Interviewer: The target is a putative snRNP Sm-like protein from Archaea: MMNANVNFTQERPFDLLNKSIGKQVLVRLKNNLSIRGKITSFDAHMNIVMDGAEELDSSGELKAKLGIILLRGGNIIFVSPT

The starting nanobody is: DVQLVESGGGLVQPGGSLRLSCAASGFTSSIVAMGWFRQAPGKEREFIGAIDVSSGSTFYAVSEKGRFTISRDNSKNTLYLQMNSLRPEDTAVYYCAAFVPVRGYEVIWTFGYWGQGTLVTVSS

Predicted starting complex, target first:
């Protein structure tokens, strides 16, 4: 007999990222790189495609406009909504 | 100097398959990956997936689970997108792109080169 009395609603880690599609985010990479821009896509390995991407310096000020980029997922520390 | 030319688009019935090709000329060692995007009418451009040119590893947007396969042939100048179980919502212009590193940042890739696109229409 199955133990079916608990109905798990499990939000996978990437479901929260799906809700951020089309929105501005801040991405912190290893080696103190920070990128902000609009998430347009991601994969299961946290490779993230962004539009209107901007590289920030350590003080949070604009360093460069990068346009459309892909961030390699193995280098991401966190993704923060803005 | 680098040029990407897509082909293989056309009209296909729902449930059908198509294989798109992207012929690359002028390929340079700065290109680290090749991939596919699409843009449906009235929608933003959507990433499908890419293949790392040195390792051959593929990665796909989460939204494109299981129906599309990206590959590259042994000559390394042609990228493919195999599309199966096509649906009307797959109707779009499909673009090939080549990725280059941003100013020596190995972890940040930009789309250095784009093709002109090939139209896929899925309709009965």
């Amino acid at each position: 007999m199955m133990n079916a009395n608990v109905n798990f609603t499990q939000e996978r880690p990437f479901d929260l990222l799906n809700k951020s599609i089309g929105k501005q985010v801040l991405v912190r990479l290893k080696n103190n790189l920070s990128i902000r821009g609009k998430i347009t896509s991601f994969d299961a390995h946290m490779n993230i495609v962004m539009d209107g991407a901007e590289e920030l310096d350590s003080s949070g000020e604009l360093k460069a406009k990068l346009g459309i980029i892909l961030l390699r997922g193995g280098n991401i520390i966190f993704v923060s909504p803005t | 100097d680098v040029q990407l030319v897509e082909s293989g688009g056309g009209l296909v019935q729902p449930g059908g398959s198509l294989r798109l090709s992207c012929a690359a000329s002028g390929f340079t060692s700065s290109i680290v990956a090749m991939g596919w995007f699409r843009q449906a009418p009235g929608k933003e451009r959507e990433f499908i997936g890419a293949i790392d040119v040195s390792s051959g590893s593929t990665f796909y947007a989460v939204s494109e689970k299981g129906r599309f396969t990206i590959s590259r042939d042994n000559s390394k100048n042609t990228l493919y997108l195999q599309m199966n179980s096509l649906r009307p919502e797959d109707t779009a212009v499909y673009y090939c792109a080549a990725f280059v590193p941003v100013r020596g940042y190995e972890v940040i890739w930009t789309f250095g080169y784009w093709g002109q696109g090939t139209l896929v229409t899925v309709s009965s």

Designer: All the structures and outcomes here are computed predictions rather than measurements, and real binding may differ.

Interviewer: Give me a call on V102->L in the binder's CDR3, numbering sequentially along each chain: keep, cut, or indifferent?

Designer: Keep; predicted binding improves, and this candidate becomes the current lead. The starting design has no reliable placement on the target, whereas L102 rests against target L66. Leucine's extra carbon may help it reach that hydrophobic neighbour.

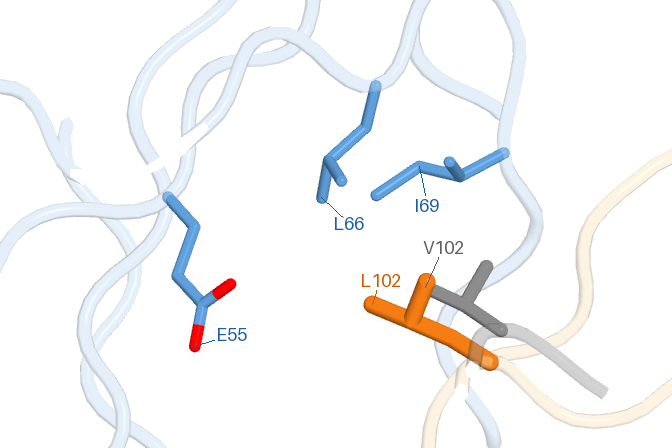
V102->L near target E55, L66 and I69, with the old side chain gray, the new one orange and target residues blue. Here and below, any dashes link polar atoms that lie close in one sampled model; the discussion ignores those that don't recur across predictions.

Interviewer: In the model, does W109->S in CDR3 tighten or loosen the complex?

Designer: It loosens the modelled complex, so tryptophan stays. Binder W109 lies against target L70 and R72 and forms a backbone-to-backbone hydrogen bond with L70. The serine candidate cannot be placed confidently, perhaps because a small polar group cannot replace the broad ring.

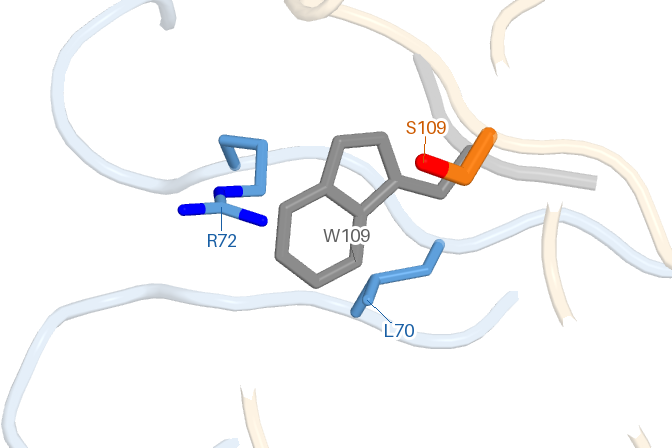
W109->S beside target L70 and R72.

Interviewer: Does F59->Y in CDR2, together with W109->A, undermine what the current lead does well?

Designer: Yes, the pair undermines predicted binding and is dropped. In the lead, binder F59 meets target D43 and L70, while W109 covers target L70 and R72. This candidate has no dependable pose. Losing the tryptophan ring is a plausible cause, but the edits are not separated.

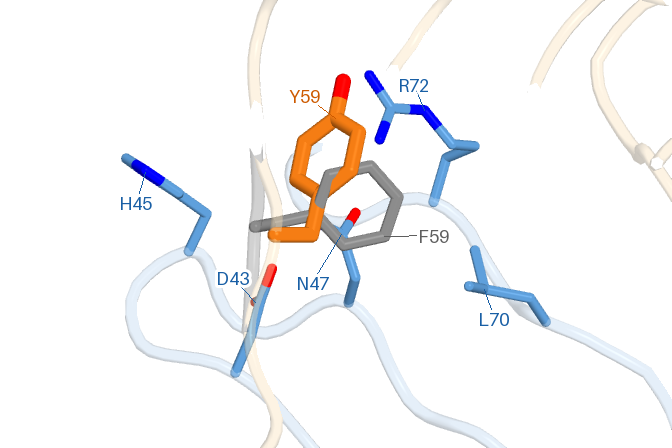
F59->Y, with the variant laid onto the earlier design's pose, near target D43, N47 and L70.

Interviewer: Does F59->Y with E106->K in CDR3 tend to improve or spoil binding?

Designer: It seems to do neither in the prediction, so the lead stands. Binder Y59 trades target D43 and L70 for N47, and binder F99 loses its contact with target L70. Position 106 only grazes target R72 with either charge, which may explain why the reversal is tolerated.

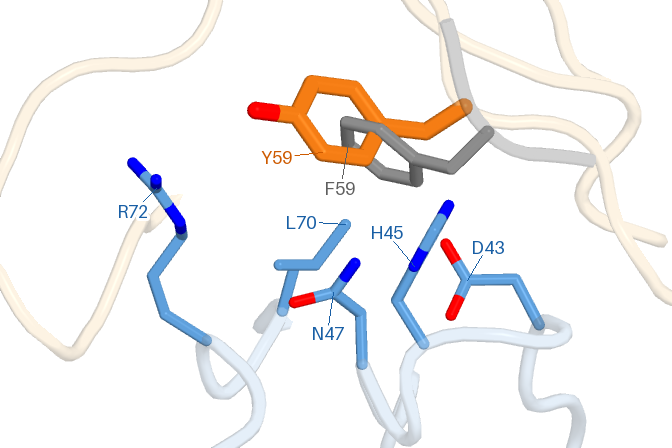
F59->Y among target D43, N47, L70 and R72.

Interviewer: Statement: F111->I in CDR3 would impair recognition of the target. True?

Designer: Not true; predicted recognition improves greatly, making this the current lead. Both side chains sit against I68 on a target strand, so the contacts alone don't explain the gain. A compact, branched side chain may fit there more comfortably than a flat ring.

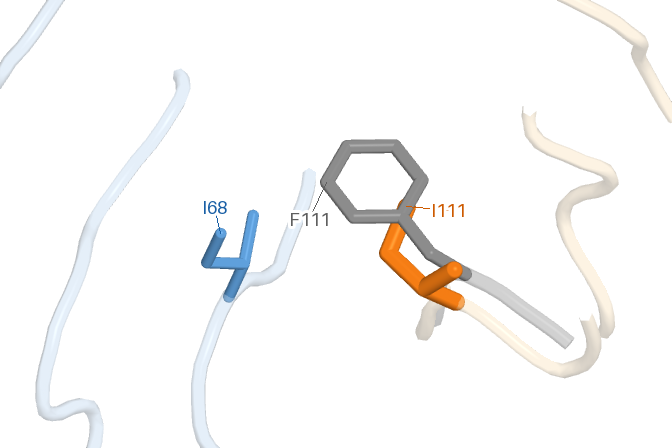
F111->I beside target I68.

Interviewer: Is complex formation favoured or disfavoured by F59->Y with F99->W in CDR3?

Designer: Strongly disfavoured in the model, and neither edit is kept. Binder F99 presses on target L70, but the bulkier W99 only skims I68, I69 and L70. Binder Y59 retains target D43 and L70, adds N47 and V49, and hydrogen-bonds to N47. Binder D52 also gains a salt bridge with target R72. Poorer packing at 99 may outweigh those additions, though neither edit is isolated.

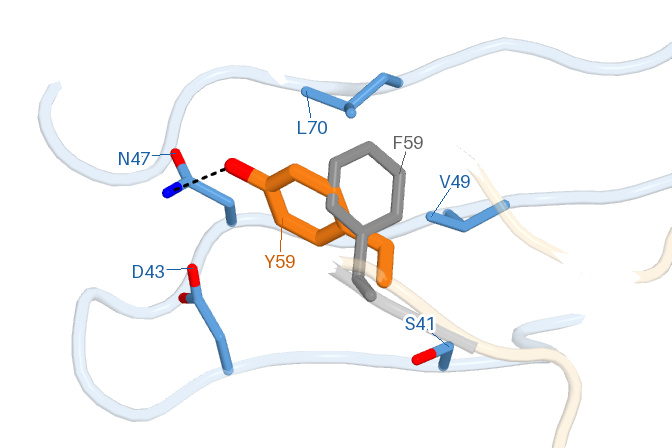
F59->Y, with the old binder laid onto the new pose, near target D43, N47, V49 and L70.

Interviewer: Your call on R103->L in CDR3: keep, cut, or indifferent?

Designer: Cut; predicted binding worsens sharply. Binder R103 forms a salt bridge with target E55, despite the like charge of target K63 nearby. Leucine finds no lasting contact. Binder Y105 gains packing and a hydrogen bond with E55, but these apparently cannot replace the charge pair.

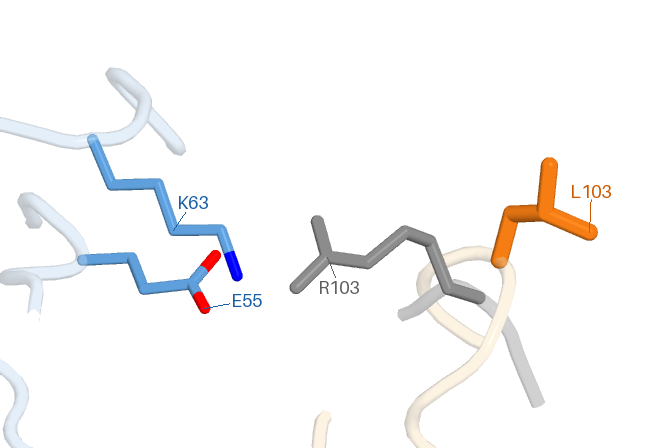
R103->L near target E55 and K63.

Interviewer: Does W109->G tighten or loosen the modelled complex?

Designer: It loosens it in the model, so the lead is unchanged. Glycine preserves the backbone hydrogen bond with target L70 but loses the packing on L70 and R72. New contacts elsewhere, including a salt bridge from binder D52 to target R72, don't compensate. That suggests the side chain matters in its own right.

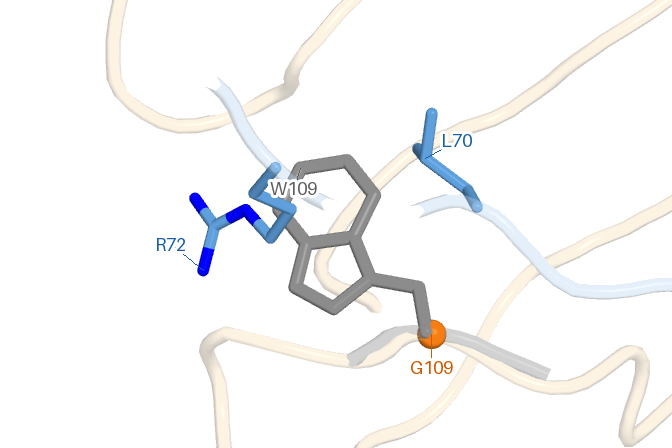
W109->G beside target L70 and R72.

Interviewer: Does I108->T in CDR3 undermine the current lead?

Designer: Yes, it severely undermines predicted binding, and isoleucine stays. Binder I108 nestles among target L29, L33, I35, I69 and L71, a hydrophobic patch on the strands. Threonine holds only L71, although binder V107 gains contact with target R72. Threonine is probably too short and polar for this patch.

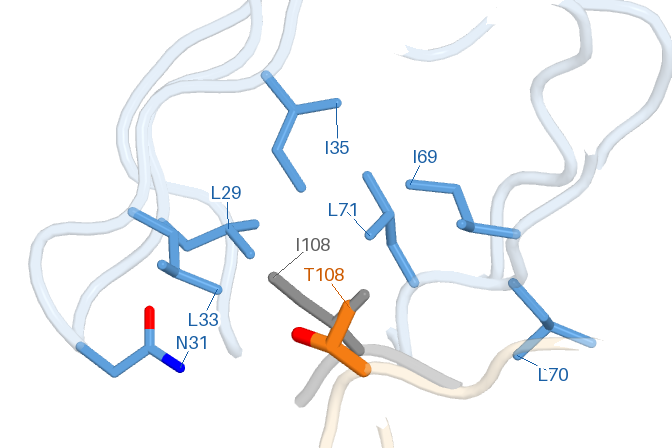
I108->T among target L29, L33, I35, I69 and L71.

Interviewer: Would W109->V tend to improve or spoil binding?

Designer: It is predicted to spoil it badly, so it is discarded. Tryptophan's hold on target L70 and R72 gives way to an uncertain placement. Valine is hydrophobic, so that property alone seems insufficient; its short, branched shape may be a poor match.

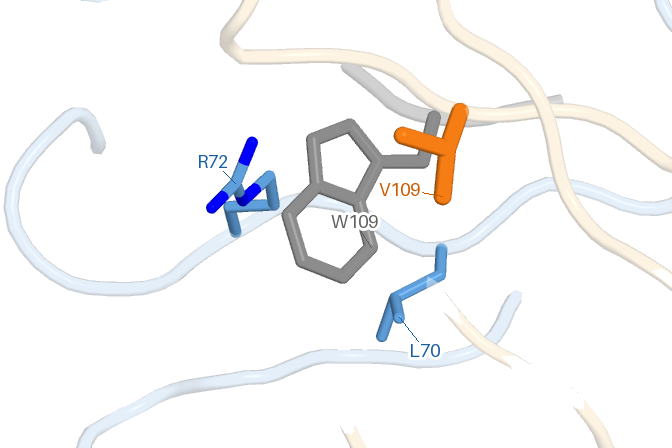
W109->V beside target L70 and R72.

Interviewer: Statement: Y105->K in CDR3 would impair recognition. True?

Designer: Not true; predicted recognition stays about steady, and the lead remains. Binder Y105 leans on target L33, which lysine barely brushes. The ring's contact therefore seems to contribute little overall.

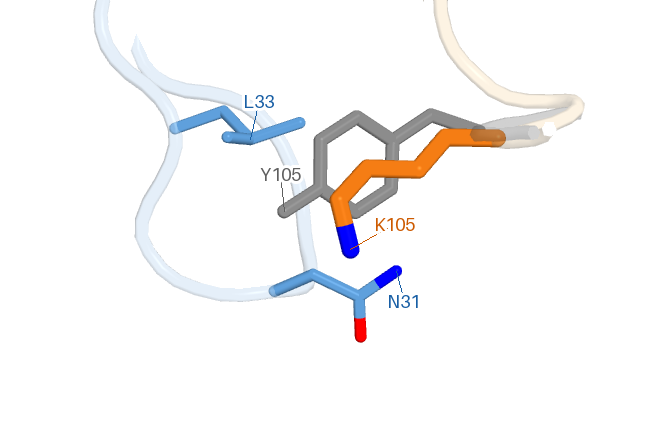
Y105->K near target N31 and L33.

Interviewer: Is complex formation favoured or disfavoured by Y105->T with V107->G, both in CDR3?

Designer: Favoured in the prediction, and both edits enter the current lead. Binder T105 replaces tyrosine's packing on target L33 with a light touch on N31 and L33. Binder G107 keeps valine's backbone hydrogen bond with target R72. Glycine might let the loop settle more easily, but the contacts don't explain the gain, and neither edit can take sole credit.

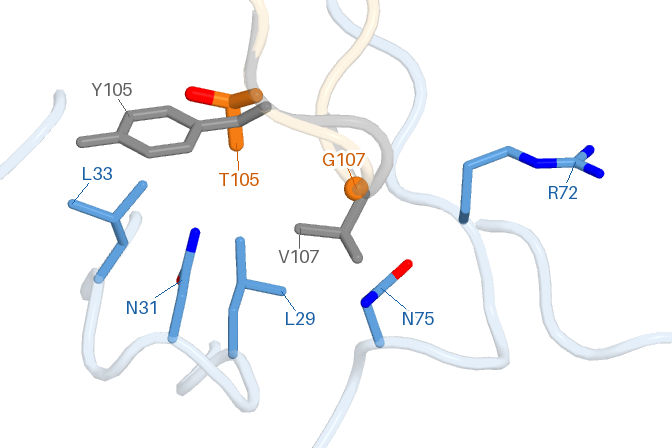
V107->G and Y105->T near target N31, L33 and R72.

Interviewer: Keep, cut, or indifferent on W109->M?

Designer: Cut; computed binding worsens. Methionine retains both the backbone bond to target L70 and the packing on L70 and R72. Next door, however, binder I108 loses target I35 and I69 while gaining L33. The rigid tryptophan ring may help seat this stretch of loop better than a flexible chain does.

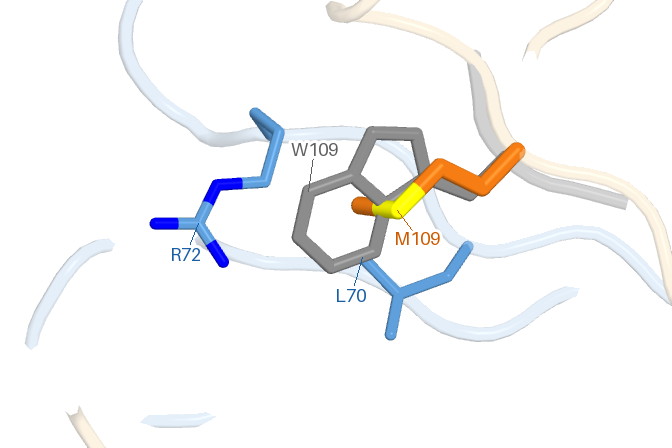
W109->M beside target L70 and R72.

Interviewer: Do T105->S and W109->V together tighten or loosen the complex?

Designer: They loosen the modelled complex greatly, and both are dropped. The lead's T105 only grazes target N31 and L33, while its W109 lies against target L70 and R72. No trustworthy pose emerges for this candidate. Valine is the likelier cause, since it is very damaging alone in an earlier lead.

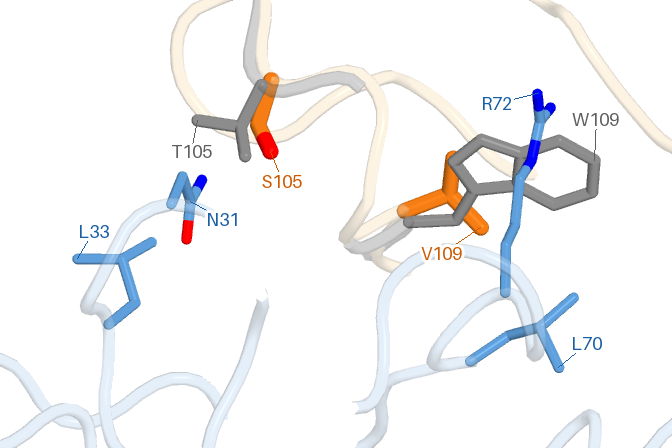
W109->V and T105->S near target N31, L33, L70 and R72.

Interviewer: Does T105->R with I108->G undermine what the current lead does well?

Designer: Yes, predicted binding falls steeply, so the lead holds. Binder R105 loses even threonine's faint contacts. Binder G108 gives up packing on target L29, I35, I69 and L71, merely brushing L70, L71 and R72, and binder F59 loses target L70. Emptying the hydrophobic patch probably outweighs new contacts from binder L102 and T110, though the two edits come together.

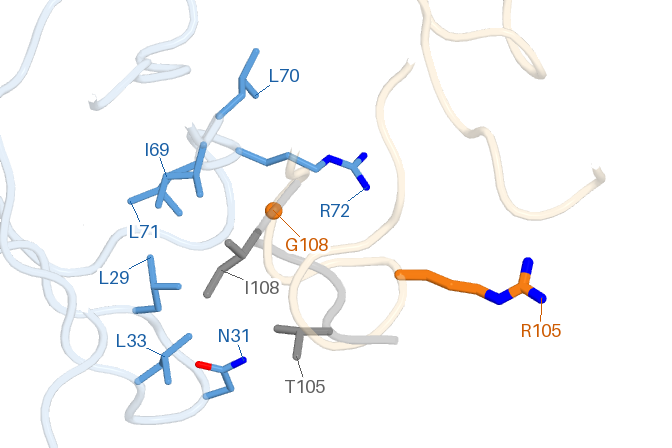
I108->G and T105->R near target L29, N31, L33, I69 and L71.

Interviewer: Does T105->S alone tend to improve or spoil binding?

Designer: Neither, by the prediction, and threonine stays. Serine loses the glancing contacts with target N31 and L33 at little apparent cost. This supports blaming valine when T105->S is paired with W109->V.

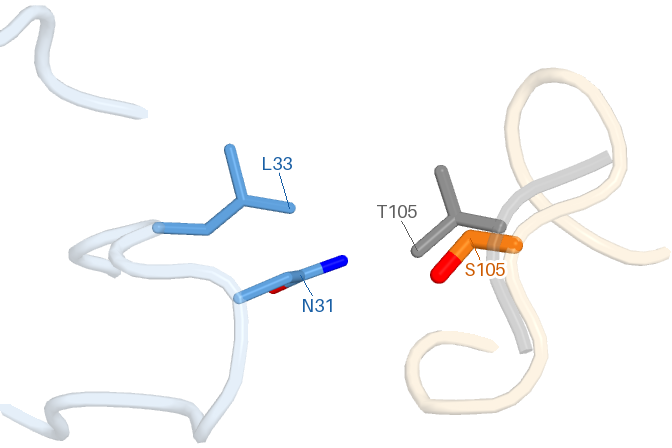
T105->S near target N31 and L33.

Interviewer: Statement: I108->R would impair recognition. True?

Designer: True; recognition is expected to be heavily impaired, and the edit is cut. Arginine still reaches target L29 and L71 but loses I35 and I69. A new salt bridge between binder D52 and target R72 doesn't rescue it. Placing a charge among hydrophobic side chains is probably costly.

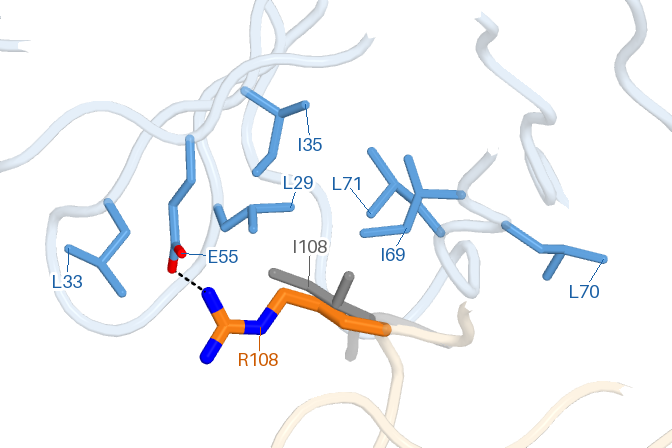
I108->R among target L29, I35, I69 and L71.

Interviewer: Which candidate ranks best overall?

Designer: The one carrying V102->L, Y105->T, V107->G and F111->I. It has a confidently modelled interface and is predicted to bind far better than the start.

Its sequence is: DVQLVESGGGLVQPGGSLRLSCAASGFTSSIVAMGWFRQAPGKEREFIGAIDVSSGSTFYAVSEKGRFTISRDNSKNTLYLQMNSLRPEDTAVYYCAAFVPLRGTEGIWTIGYWGQGTLVTVSS

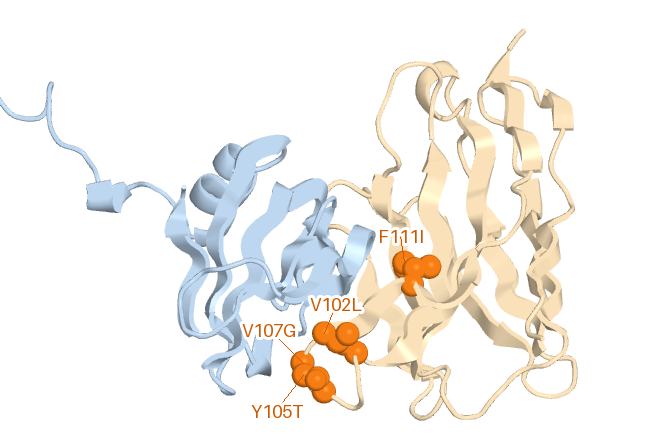
The whole final complex, with the target pale blue, the binder pale orange and side chains that differ from the start as orange spheres.

Interviewer: What does this target want from a binder?

Designer: The predictions favour a CDR3 that hydrogen-bonds to the backbone of target L70 and R72 while covering the hydrophobic strands. That calls for isoleucine at binder 108, against target L29, I35, I69 and L71, and tryptophan at binder 109, across target L70 and R72. They also prefer binder L102 against target L66, binder I111 against target I68, and the positive charge of binder R103 paired with target E55.

Around that core, binder F59 and F99 meet target L70. The framework contributes too, although no edit tests it: binder F37 and W114 meet target I68, binder F47 meets target S41 and V49, binder V62 pairs with the backbone of target F42, and binder E44 forms a salt bridge with target K38.

Binder position 105 tolerates several side chains, and glycine is favoured at 107 in company with T105. The predictions argue against small, polar or charged residues at 108, smaller replacements for W109, losing the charge at 103, and combining Y59 with W99. In these candidates, extra polar contacts elsewhere do not make up for weakened hydrophobic packing at the core.